Stepwise mutation of a nanobody against Kordiimonas RidA

The target is the enamine deaminase RidA from Kordiimonas.

Target sequence: MKQVLKTMCLAGLVAGVPGAAMAESARDRADVIVPERWKNTYENWHFAPAVKIDGRIYLSGAVATPIDGDAVAGYHRVWQRIEEILRASGASLDDIVEMTTFHTDLQAQLPDFMAVKDDYIRAPYPAWTAIGITELATPAGIAEVKVVAHVSDVVPAQ

Starting nanobody, numbered sequentially along the chain: EVQLVESGGGLVKPGGSLRLSCAASGFTFSEYAMFWFRQAPGKEREFVSAISQGGRAVYADSVKGRFTISRDNAKNSLYLQMNSLRAEDTAVYYCVTSDNAGDAGPVYWGQGTLVTVSS

Backbone model:
Amino acid sequence: MKQVLKTMCLAGLVAGVPGAAMAESARDRADVIVPERWKNTYENWHFAPAVKIDGRIYLSGAVATPIDGDAVAGYHRVWQRIEEILRASGASLDDIVEMTTFHTDLQAQLPDFMAVKDDYIRAPYPAWTAIGITELATPAGIAEVKVVAHVSDVVPAQ
Amino acid sequence: EVQLVESGGGLVKPGGSLRLSCAASGFTFSEYAMFWFRQAPGKEREFVSAISQGGRAVYADSVKGRFTISRDNAKNSLYLQMNSLRAEDTAVYYCVTSDNAGDAGPVYWGQGTLVTVSS
């Protein structure tokens, strides 16, 4: 292999142009998805709602917090947030391939969480991991939902 | 300032119908999920229905098949069509929205409209 291959770098093709020789990082190549309503969060808390690269969409975890003590409404709110971020990424809920969910009281909470999830996630189902945890970064949080979606890059409409 | 103003409540007999409306202002209505909650006398407020910005509607089990939520983004309006009303549907109904960009963003409530289902 000799790096004839390439080296990536190209055979000195970048000699004399320092920045051009270096490999671009994954985040430099990615599309960082920050809808207008999330700009303050992105700029102040330094995480992206989603990062899209090579047809894969990685969403930050979305924390479910009850609305006026109602957990079911809080679960609906978090799924609606996920759907909104996916739309901004050029995807839909049907493009989710993997989800990991974290629950502050898993055995007590899971029936309501599953019932709400089924309003948004239909067959064929994504890979799913659900675990109980001690606490979330948001004190009032009762669950956090982390999803990964996959889409084709560009497909001409018929 | 976010404002949510409900209307359309009133007295109706069991089996009757009502249509509630909520006029929204002070935010970009089409970018927000909307909720209906209700509070019966002596009880805590409870979730009734929600509709996403894209129109996905969801319902509490107690109202499925009888109530229909809808929205008109051109008119900044949220609706709840209530059919086959029962005495237990008697409550103050609230139009609600919450900024879902944060984990615990503020929740905004309307003043409520009273629905009384009585013989």
């Amino acid at each position: 292999m000799k790096q004839v291959l390439k080296t990536m770098c190209l055979a000195g093709l970048v000699a004399g142009v320092p920045g051009a020789a270096m490999a671009e990082s994954a985040r430099d190549r990615a599309d960082v998805i920050v809808p207008e309503r999330w700009k303050n969060t992105y700029e102040n808390w330094h995480f992206a709602p989603a990062v899209k690269i090579d047809g894969r969409i990685y969403l930050s975890g979305a924390v479910a917090t009850p609305i006026d003590g109602d957990a079911v409404a809080g679960y609906h709110r978090v799924w609606q947030r996920i759907e909104e971020i996916l739309r901004a990424s050029g995807a839909s809920l049907d493009d989710i391939v993997e989800m990991t969910t974290f629950h502050t009281d898993l055995q007590a909470q899971l029936p309501d969480f599953m019932a709400v999830k089924d309003d948004y996630i239909r067959a064929p189902y994504p890979a799913w991991t659900a675990i109980g945890i001690t606490e979330l970064a948001t004190p009032a949080g009762i669950a956090e939902v982390k999803v990964v979606a996959h889409v084709s890059d560009v497909v001409p409409a018929q | 300032e976010v404002q949510l103003v409900e209307s359309g409540g009133g007295l109706v007999k069991p089996g009757g119908s009502l249509r509630l409306s909520c006029a929204a202002s002070g935010f970009t209505f089409s970018e927000y999920a909307m909720f209906w909650f209700r509070q019966a006398p002596g009880k805590e407020r409870e979730f009734v229905s929600a509709i996403s910005q894209g129109g996905r509607a969801v319902y509490a089990d107690s109202v499925k098949g009888r109530f229909t939520i809808s929205r008109d983004n051109a008119k900044n309006s949220l609706y709840l069509q209530m059919n086959s009303l029962r005495a237990e549907d008697t409550a103050v109904y609230y139009c609600v929205t919450s900024d879902n960009a944060g984990d615990a963003g503020p929740v905004y409530w309307g003043q409520g409209t009273l629905v009384t289902v009585s013989s």

All structures here are computed, and all effects on binding are predicted from them rather than measured.

Step 1 makes Q53N in CDR2, and predicted affinity improves over the starting design. Binder Gln53 lies against target Glu84, whereas the shorter Asn53 hydrogen-bonds to target Arg87. Binder Asn100 also gains a hydrogen bond to target Glu84, so the benefit may come from better polar pairing at both sites. This variant becomes the current lead.

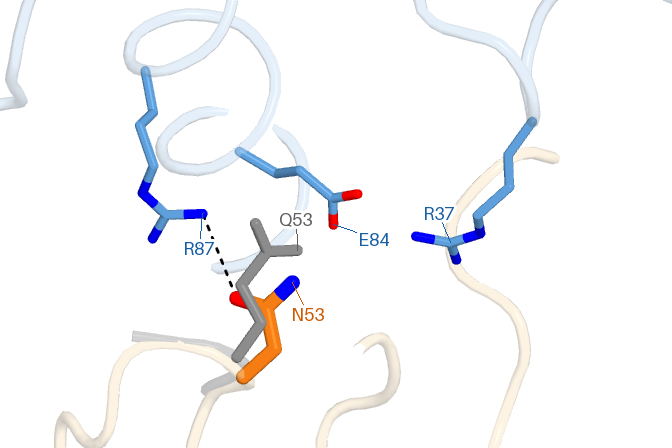
Q53N with target Arg37, Glu84 and Arg87, showing the old side chain in gray, the new one in orange and target residues in blue. Dashes in these pictures mark polar contacts in a single prediction; some don't hold up in repeat predictions, and the text doesn't count them.

Step 2 introduces G105R in CDR3, and the predicted binding outcome against the current lead is a large loss. Binder Gly105 only grazes target Arg77, and the arginine variant has no reliable pose. A long cationic side chain may be hard to accommodate beside another arginine.

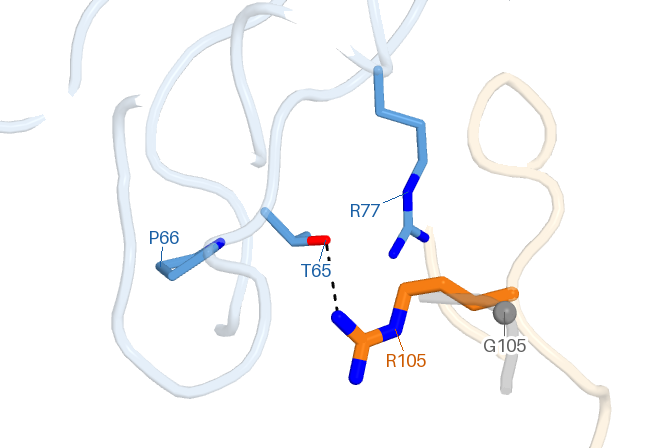
G105R with target Thr65, Pro66 and Arg77.

For step 3, the model estimates that I51S in CDR2 greatly diminishes binding. Both side chains make only marginal contact with target Gln80, but hydrogen bonds disappear between binder Asn100 and target Glu84, and between the binder Gly102 backbone and target Arg77. The isoleucine may therefore act indirectly, supporting the binding loops from within the nanobody.

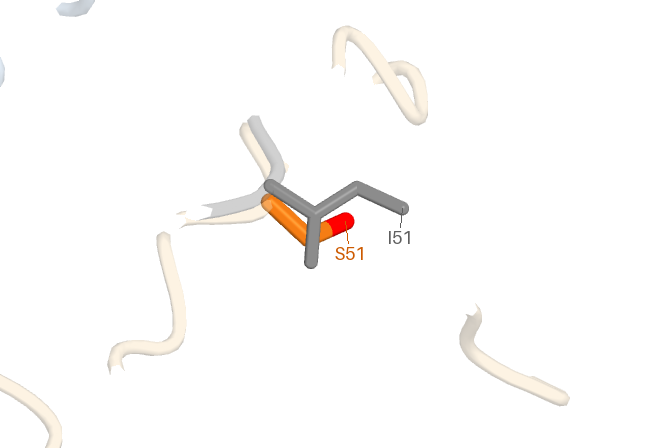
I51S, with no target residue near enough to be drawn.

In step 4, S52N in CDR2 likely weakens binding sharply, according to the model. Binder Asn52 keeps the serine's packing against target Gln80 and adds a hydrogen bond to target Glu83. Despite further gains elsewhere, binder Phe47 loses target Val72 and binder Val58 loses target Asp119. The larger residue may gain polar contacts at the expense of neighboring packing.

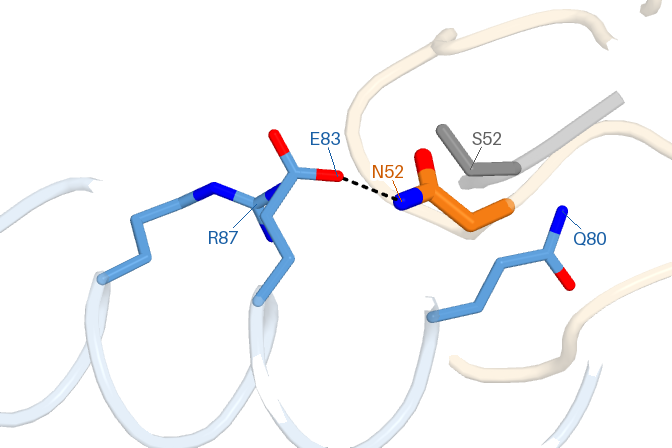
S52N with target Gln80, Glu83 and Arg87.

Step 5 tests S52D, and predicted affinity falls far below that of the current lead. Binder Ser52 rests against target Gln80, but the aspartate variant cannot be placed with confidence. Repulsion from target Glu83 could contribute, although the poor result with neutral asparagine suggests that size also matters.

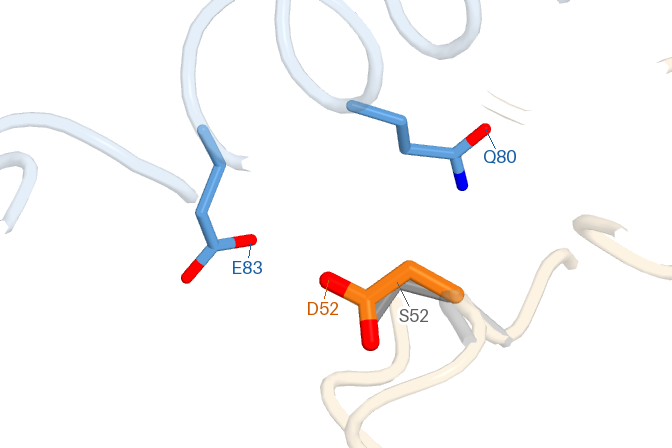
S52D laid onto the earlier design's pose, with target Gln80 and Glu83.

In step 6, the computed binding outcome for D103M in CDR3 is a large loss. Binder Asp103 forms a salt bridge with target Arg81, hydrogen-bonds to target Thr138 and packs against target Val63 and Thr138, while its backbone bonds to target Thr65 and Arg77. Methionine yields no dependable pose, plausibly because it cannot replace the carboxylate in this network.

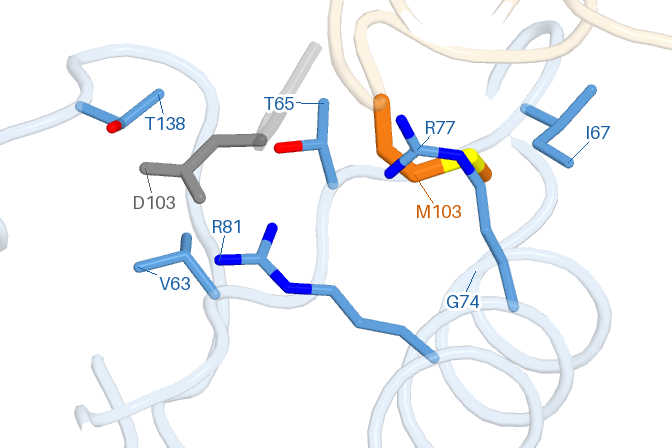
D103M laid onto the earlier design's pose, with target Val63, Thr65, Arg77, Arg81 and Thr138.

For step 7, the model estimates that S98G in CDR3 strongly reduces binding. Binder Ser98 hydrogen-bonds to target Arg77, and with glycine the arrangement of the complex becomes uncertain. Removal of the hydroxyl and added loop flexibility are both possible causes.

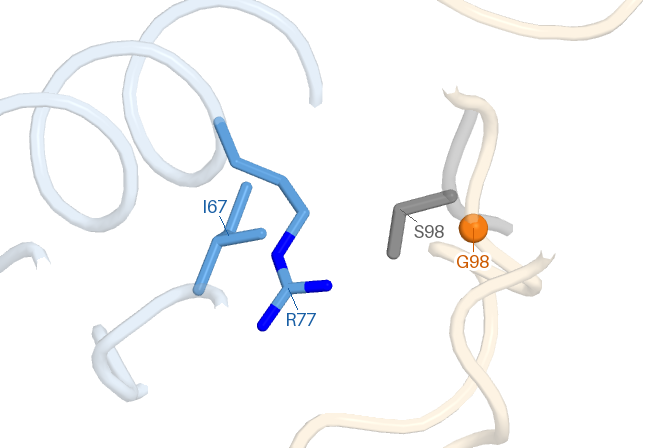
S98G with target Ile67 and Arg77.

Step 8 combines R56K/A101V/D103G, which the model indicates is likely to weaken binding greatly. In the current lead, binder Arg56 forms a salt bridge with target Glu83 and touches target Tyr120, while binder Ala101 fits against target Arg37 and Trp38. The variant has no trustworthy pose. Losing the binder Asp103 carboxylate could be enough, given step 6, but the three effects cannot be separated.

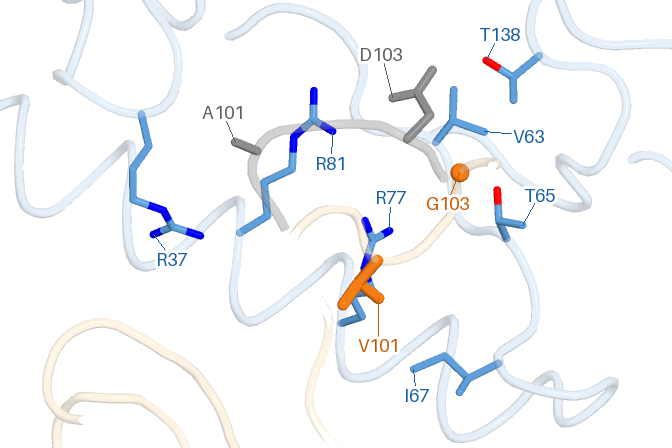
D103G and A101V laid onto the earlier design's pose, with target Arg37, Val63, Arg77, Arg81 and Thr138.

Step 9 makes V58S/N100L/D103E, and predicted affinity is much lower than in the current lead. Binder Val58 packs against target His76, Asp119 and Tyr120, and binder Asn100 hydrogen-bonds to target Arg37 and Glu84. The mutations remove that nonpolar surface and that amide, and lengthen the acid at binder position 103. With no settled pose, the contacts cannot show which change matters most.

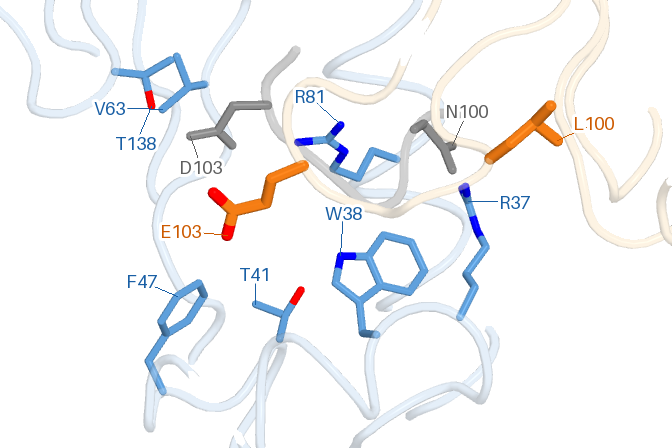
D103E and N100L with target Arg37, Trp38, Val63, Arg81 and Thr138.

Step 10 takes V58S alone, in CDR2, and the predicted binding outcome is a large loss. Binder Ser58 hydrogen-bonds to target His76 and Tyr120 in place of the valine's packing, and the binder Gly102 backbone loses its bond to target Arg77. These target rings appear to be better served by nonpolar contact than by a hydroxyl, which must shed water to reach them.

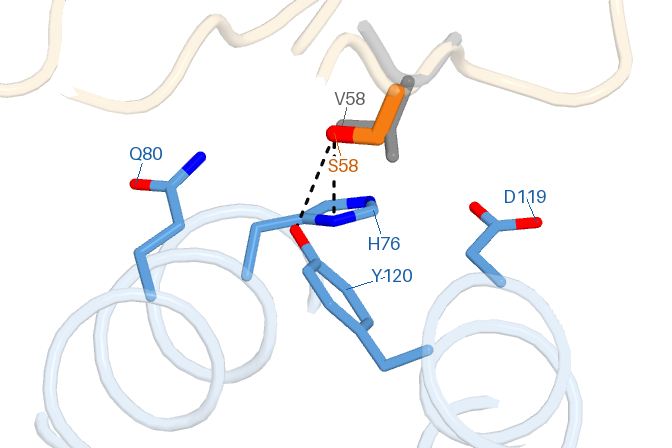
V58S with target His76, Gln80, Asp119 and Tyr120.

For step 11, the model estimates that G54F in CDR2 boosts binding. Binder Gly54 scarcely reaches target Arg87, whereas Phe54 packs against target Glu84 and Arg87. Charged side chains have aliphatic stems, and the ring probably benefits from covering them. The current lead now carries Q53N/G54F.

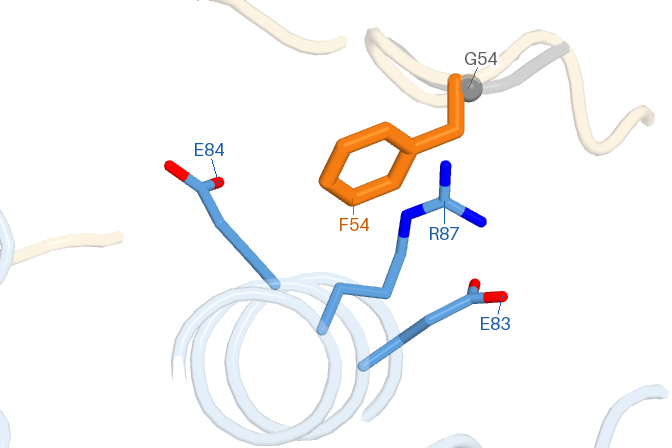
G54F with target Glu83, Glu84 and Arg87.

In step 12, N100H/A101F/A104W in CDR3 likely diminishes binding severely, according to the model. Binder His100 still touches target Arg81 but lacks the asparagine's hydrogen bonds to target Arg37 and Glu84. Binder Phe101 keeps its packing but loses the backbone bond to target Trp38. Binder Trp104 finds no stable contact where alanine brushed target Thr65 and Arg77. Together, the rings seem to disturb polar pairing without adding useful packing.

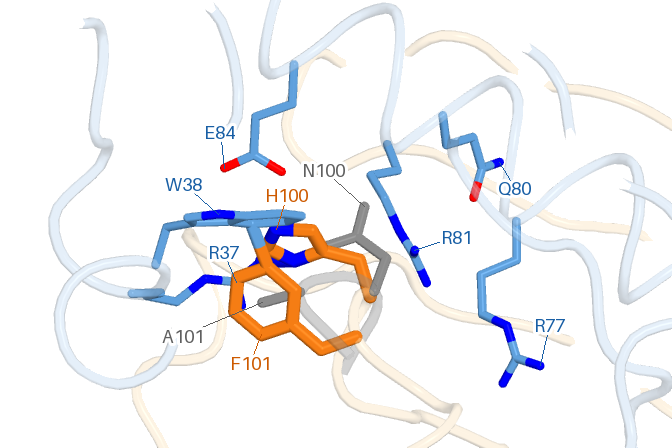
A101F and N100H with target Arg37, Trp38, Arg81 and Glu84.

Step 13 introduces A101G, and predicted affinity is diminished relative to the current lead. The alanine's packing against target Arg37 and Trp38, and its backbone bond to the latter, give way to glancing contact. Binder Asn100 also loses its bond to target Arg37, though the binder Gly102 backbone gains one to target Arg81. The methyl group probably helps seat the loop.

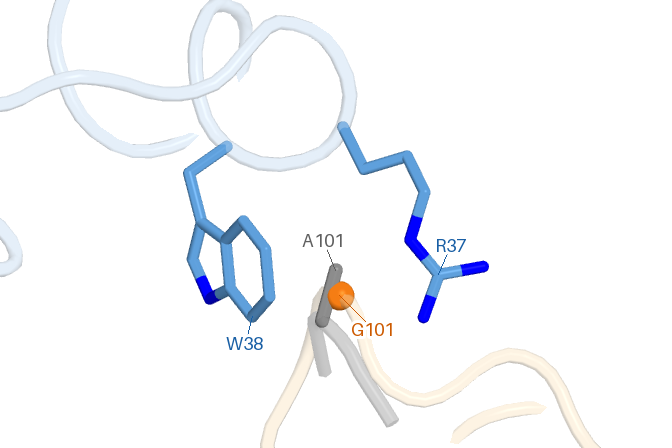
A101G with target Arg37 and Trp38.

In step 14, the modelled binding outcome for Y32Q/S52T/D103E is a large loss. In CDR1, binder Gln32 replaces the tyrosine's packing against target Arg37 with a hydrogen bond, and binder Thr52 stays against target Gln80. Binder Glu103 retains only the contact with target Val63, giving up the aspartate's salt bridge and hydrogen bonds. This suggests that length matters there as well as charge, although D103E is never tested alone.

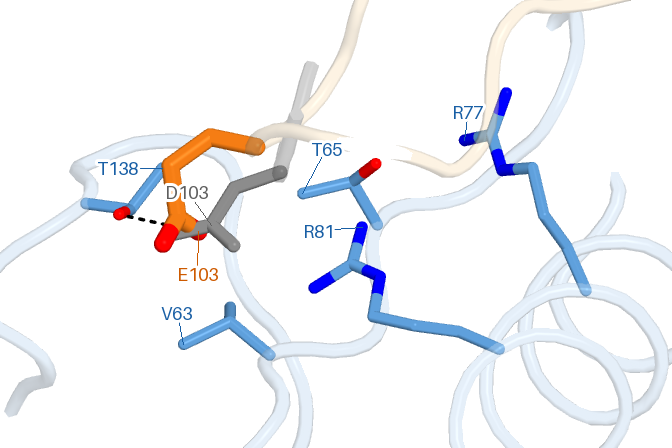
D103E with target Val63, Thr65, Arg77, Arg81 and Thr138.

For step 15, the model estimates that Y32D/N100Y/A101Y greatly reduces binding. Binder Asp32 gains a salt bridge with target Arg37, but binder Asp99 loses its own to the same residue. Binder Tyr100 makes no persistent contact, and binder Tyr101 keeps target Arg37 while losing Trp38. The new charge pair may merely replace an old one, leaving the CDR3 losses uncompensated.

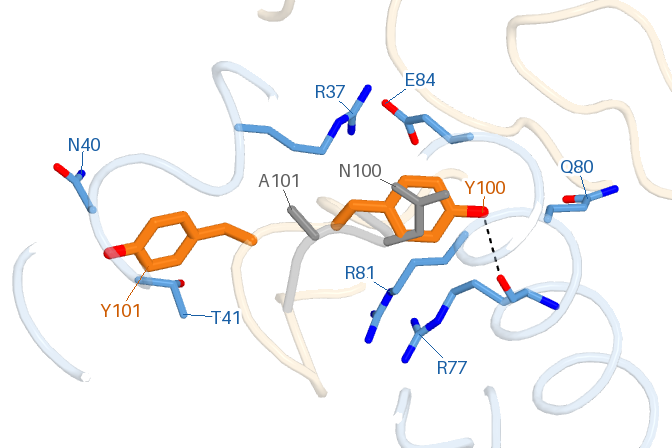
A101Y and N100Y with target Arg37, Thr41, Arg81 and Glu84.

In step 16, S98D likely diminishes binding, according to the model. Binder Asp98 turns the serine's hydrogen bond to target Arg77 into a salt bridge with packing. However, binder Phe35 loses contact with that arginine, and binder Tyr32 and Asn100 lose their respective packing and hydrogen bond to target Arg37. These losses may outweigh the added attraction.

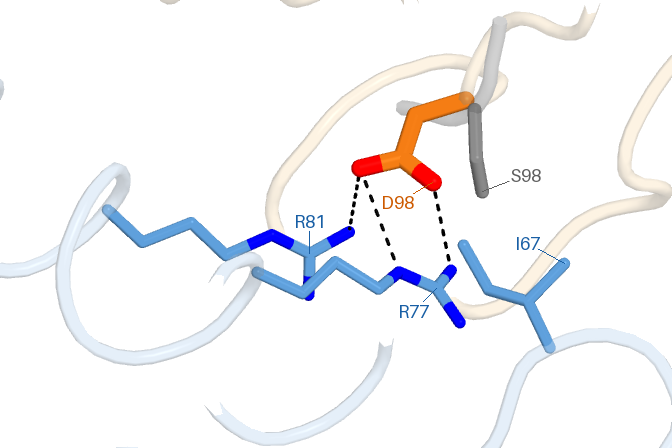
S98D with target Ile67, Arg77 and Arg81.

Step 17 makes G102V in CDR3, and predicted affinity stays about level with the current lead. The backbone hydrogen bond to target Arg77 survives, while binder Ala101 loses its bond to target Trp38. A contact made through the main chain may explain why valine is tolerated. The mutation is not carried forward.

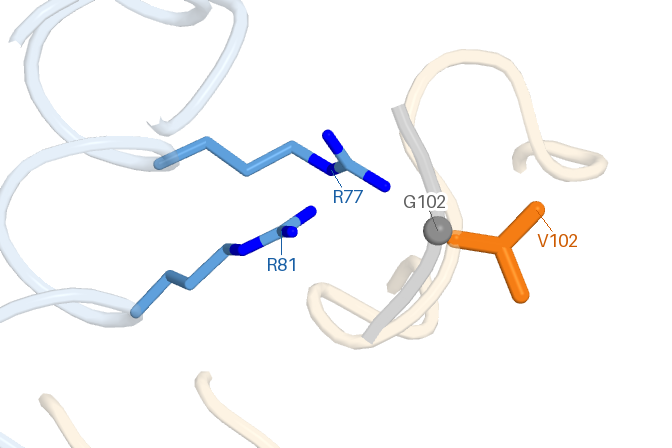
G102V with target Arg77 and Arg81.

Step 18 combines A33N/N53L/S98D, and the predicted binding outcome against the current lead is a gain. In CDR1, binder Ala33 hardly reaches target Gln80, whereas Asn33 packs against it and forms a hydrogen bond. Binder Asn53 by now only grazes target Glu84, and Leu53 makes fuller contact there. Binder Asp98 again pairs with target Arg77, with the same neighboring losses as in step 16, but binder Asn100 gains a bond to that arginine's backbone. Binder Arg45 adds packing against target Asp68, while binder Arg56 comes near the like-charged target Arg87. Because S98D alone is unfavorable, the gain presumably depends on one or both accompanying mutations, or on the combination. All three are kept.

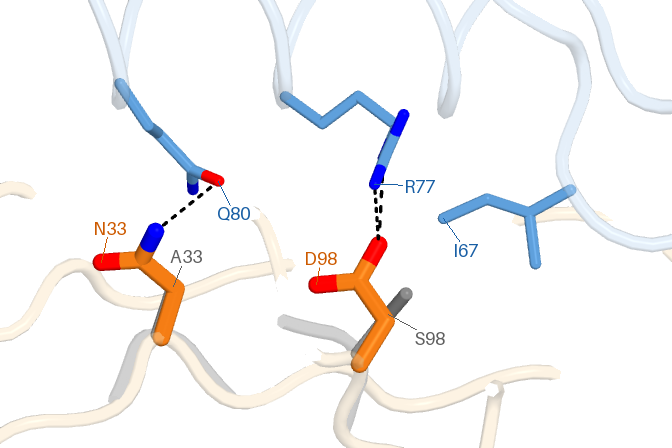
S98D and A33N with target Ile67, Arg77 and Gln80.

The best design overall carries A33N/Q53L/G54F/S98D relative to the start. It is predicted to bind far better than the starting nanobody, and its interface is modelled with confidence.

Final sequence: EVQLVESGGGLVKPGGSLRLSCAASGFTFSEYNMFWFRQAPGKEREFVSAISLFGRAVYADSVKGRFTISRDNAKNSLYLQMNSLRAEDTAVYYCVTDDNAGDAGPVYWGQGTLVTVSS

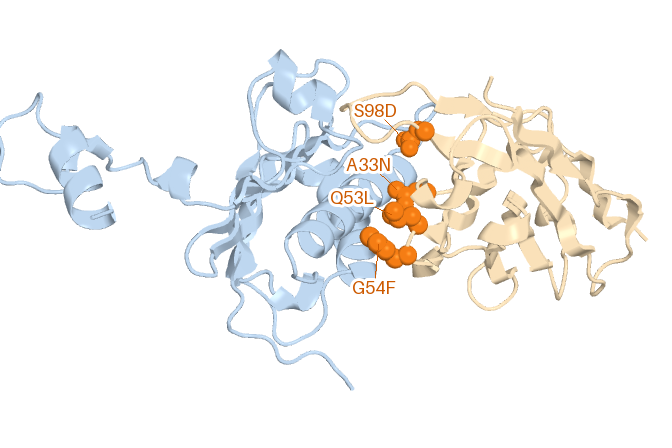
The whole final complex, with the target in pale blue, the binder in pale orange and side chains that differ from the start as orange spheres.

The predictions favor a binder whose CDR3 meets target Arg37, Arg77 and Arg81 with compact, mostly polar residues. Binder position 103 appears to need aspartate, since every variant replacing it fares far worse. Asn100 and Ala101 suit the same loop, and binder position 98 favors a polar partner for target Arg77, either serine or, alongside Asn33 and Leu53, aspartate. Binder Phe35, Phe37, Arg45, Phe47 and Trp109 cover the target stretch from Ile67 to His76, although no step tests them.

Along the target helix bearing Gln80, Glu83, Glu84 and Arg87, the predictions favor filling out sparse contacts, with binder Phe54 supported on its own and Asn33 and Leu53 only as part of a set. They also favor keeping a small serine at binder position 52 and nonpolar side chains at 51 and 58, while binder Arg56 supplies the salt bridge to target Glu83. They disfavor glycine at binder position 98 or 101, arginine at 105, several aromatic residues introduced together into CDR3, and new polar bonds that come at the cost of existing packing.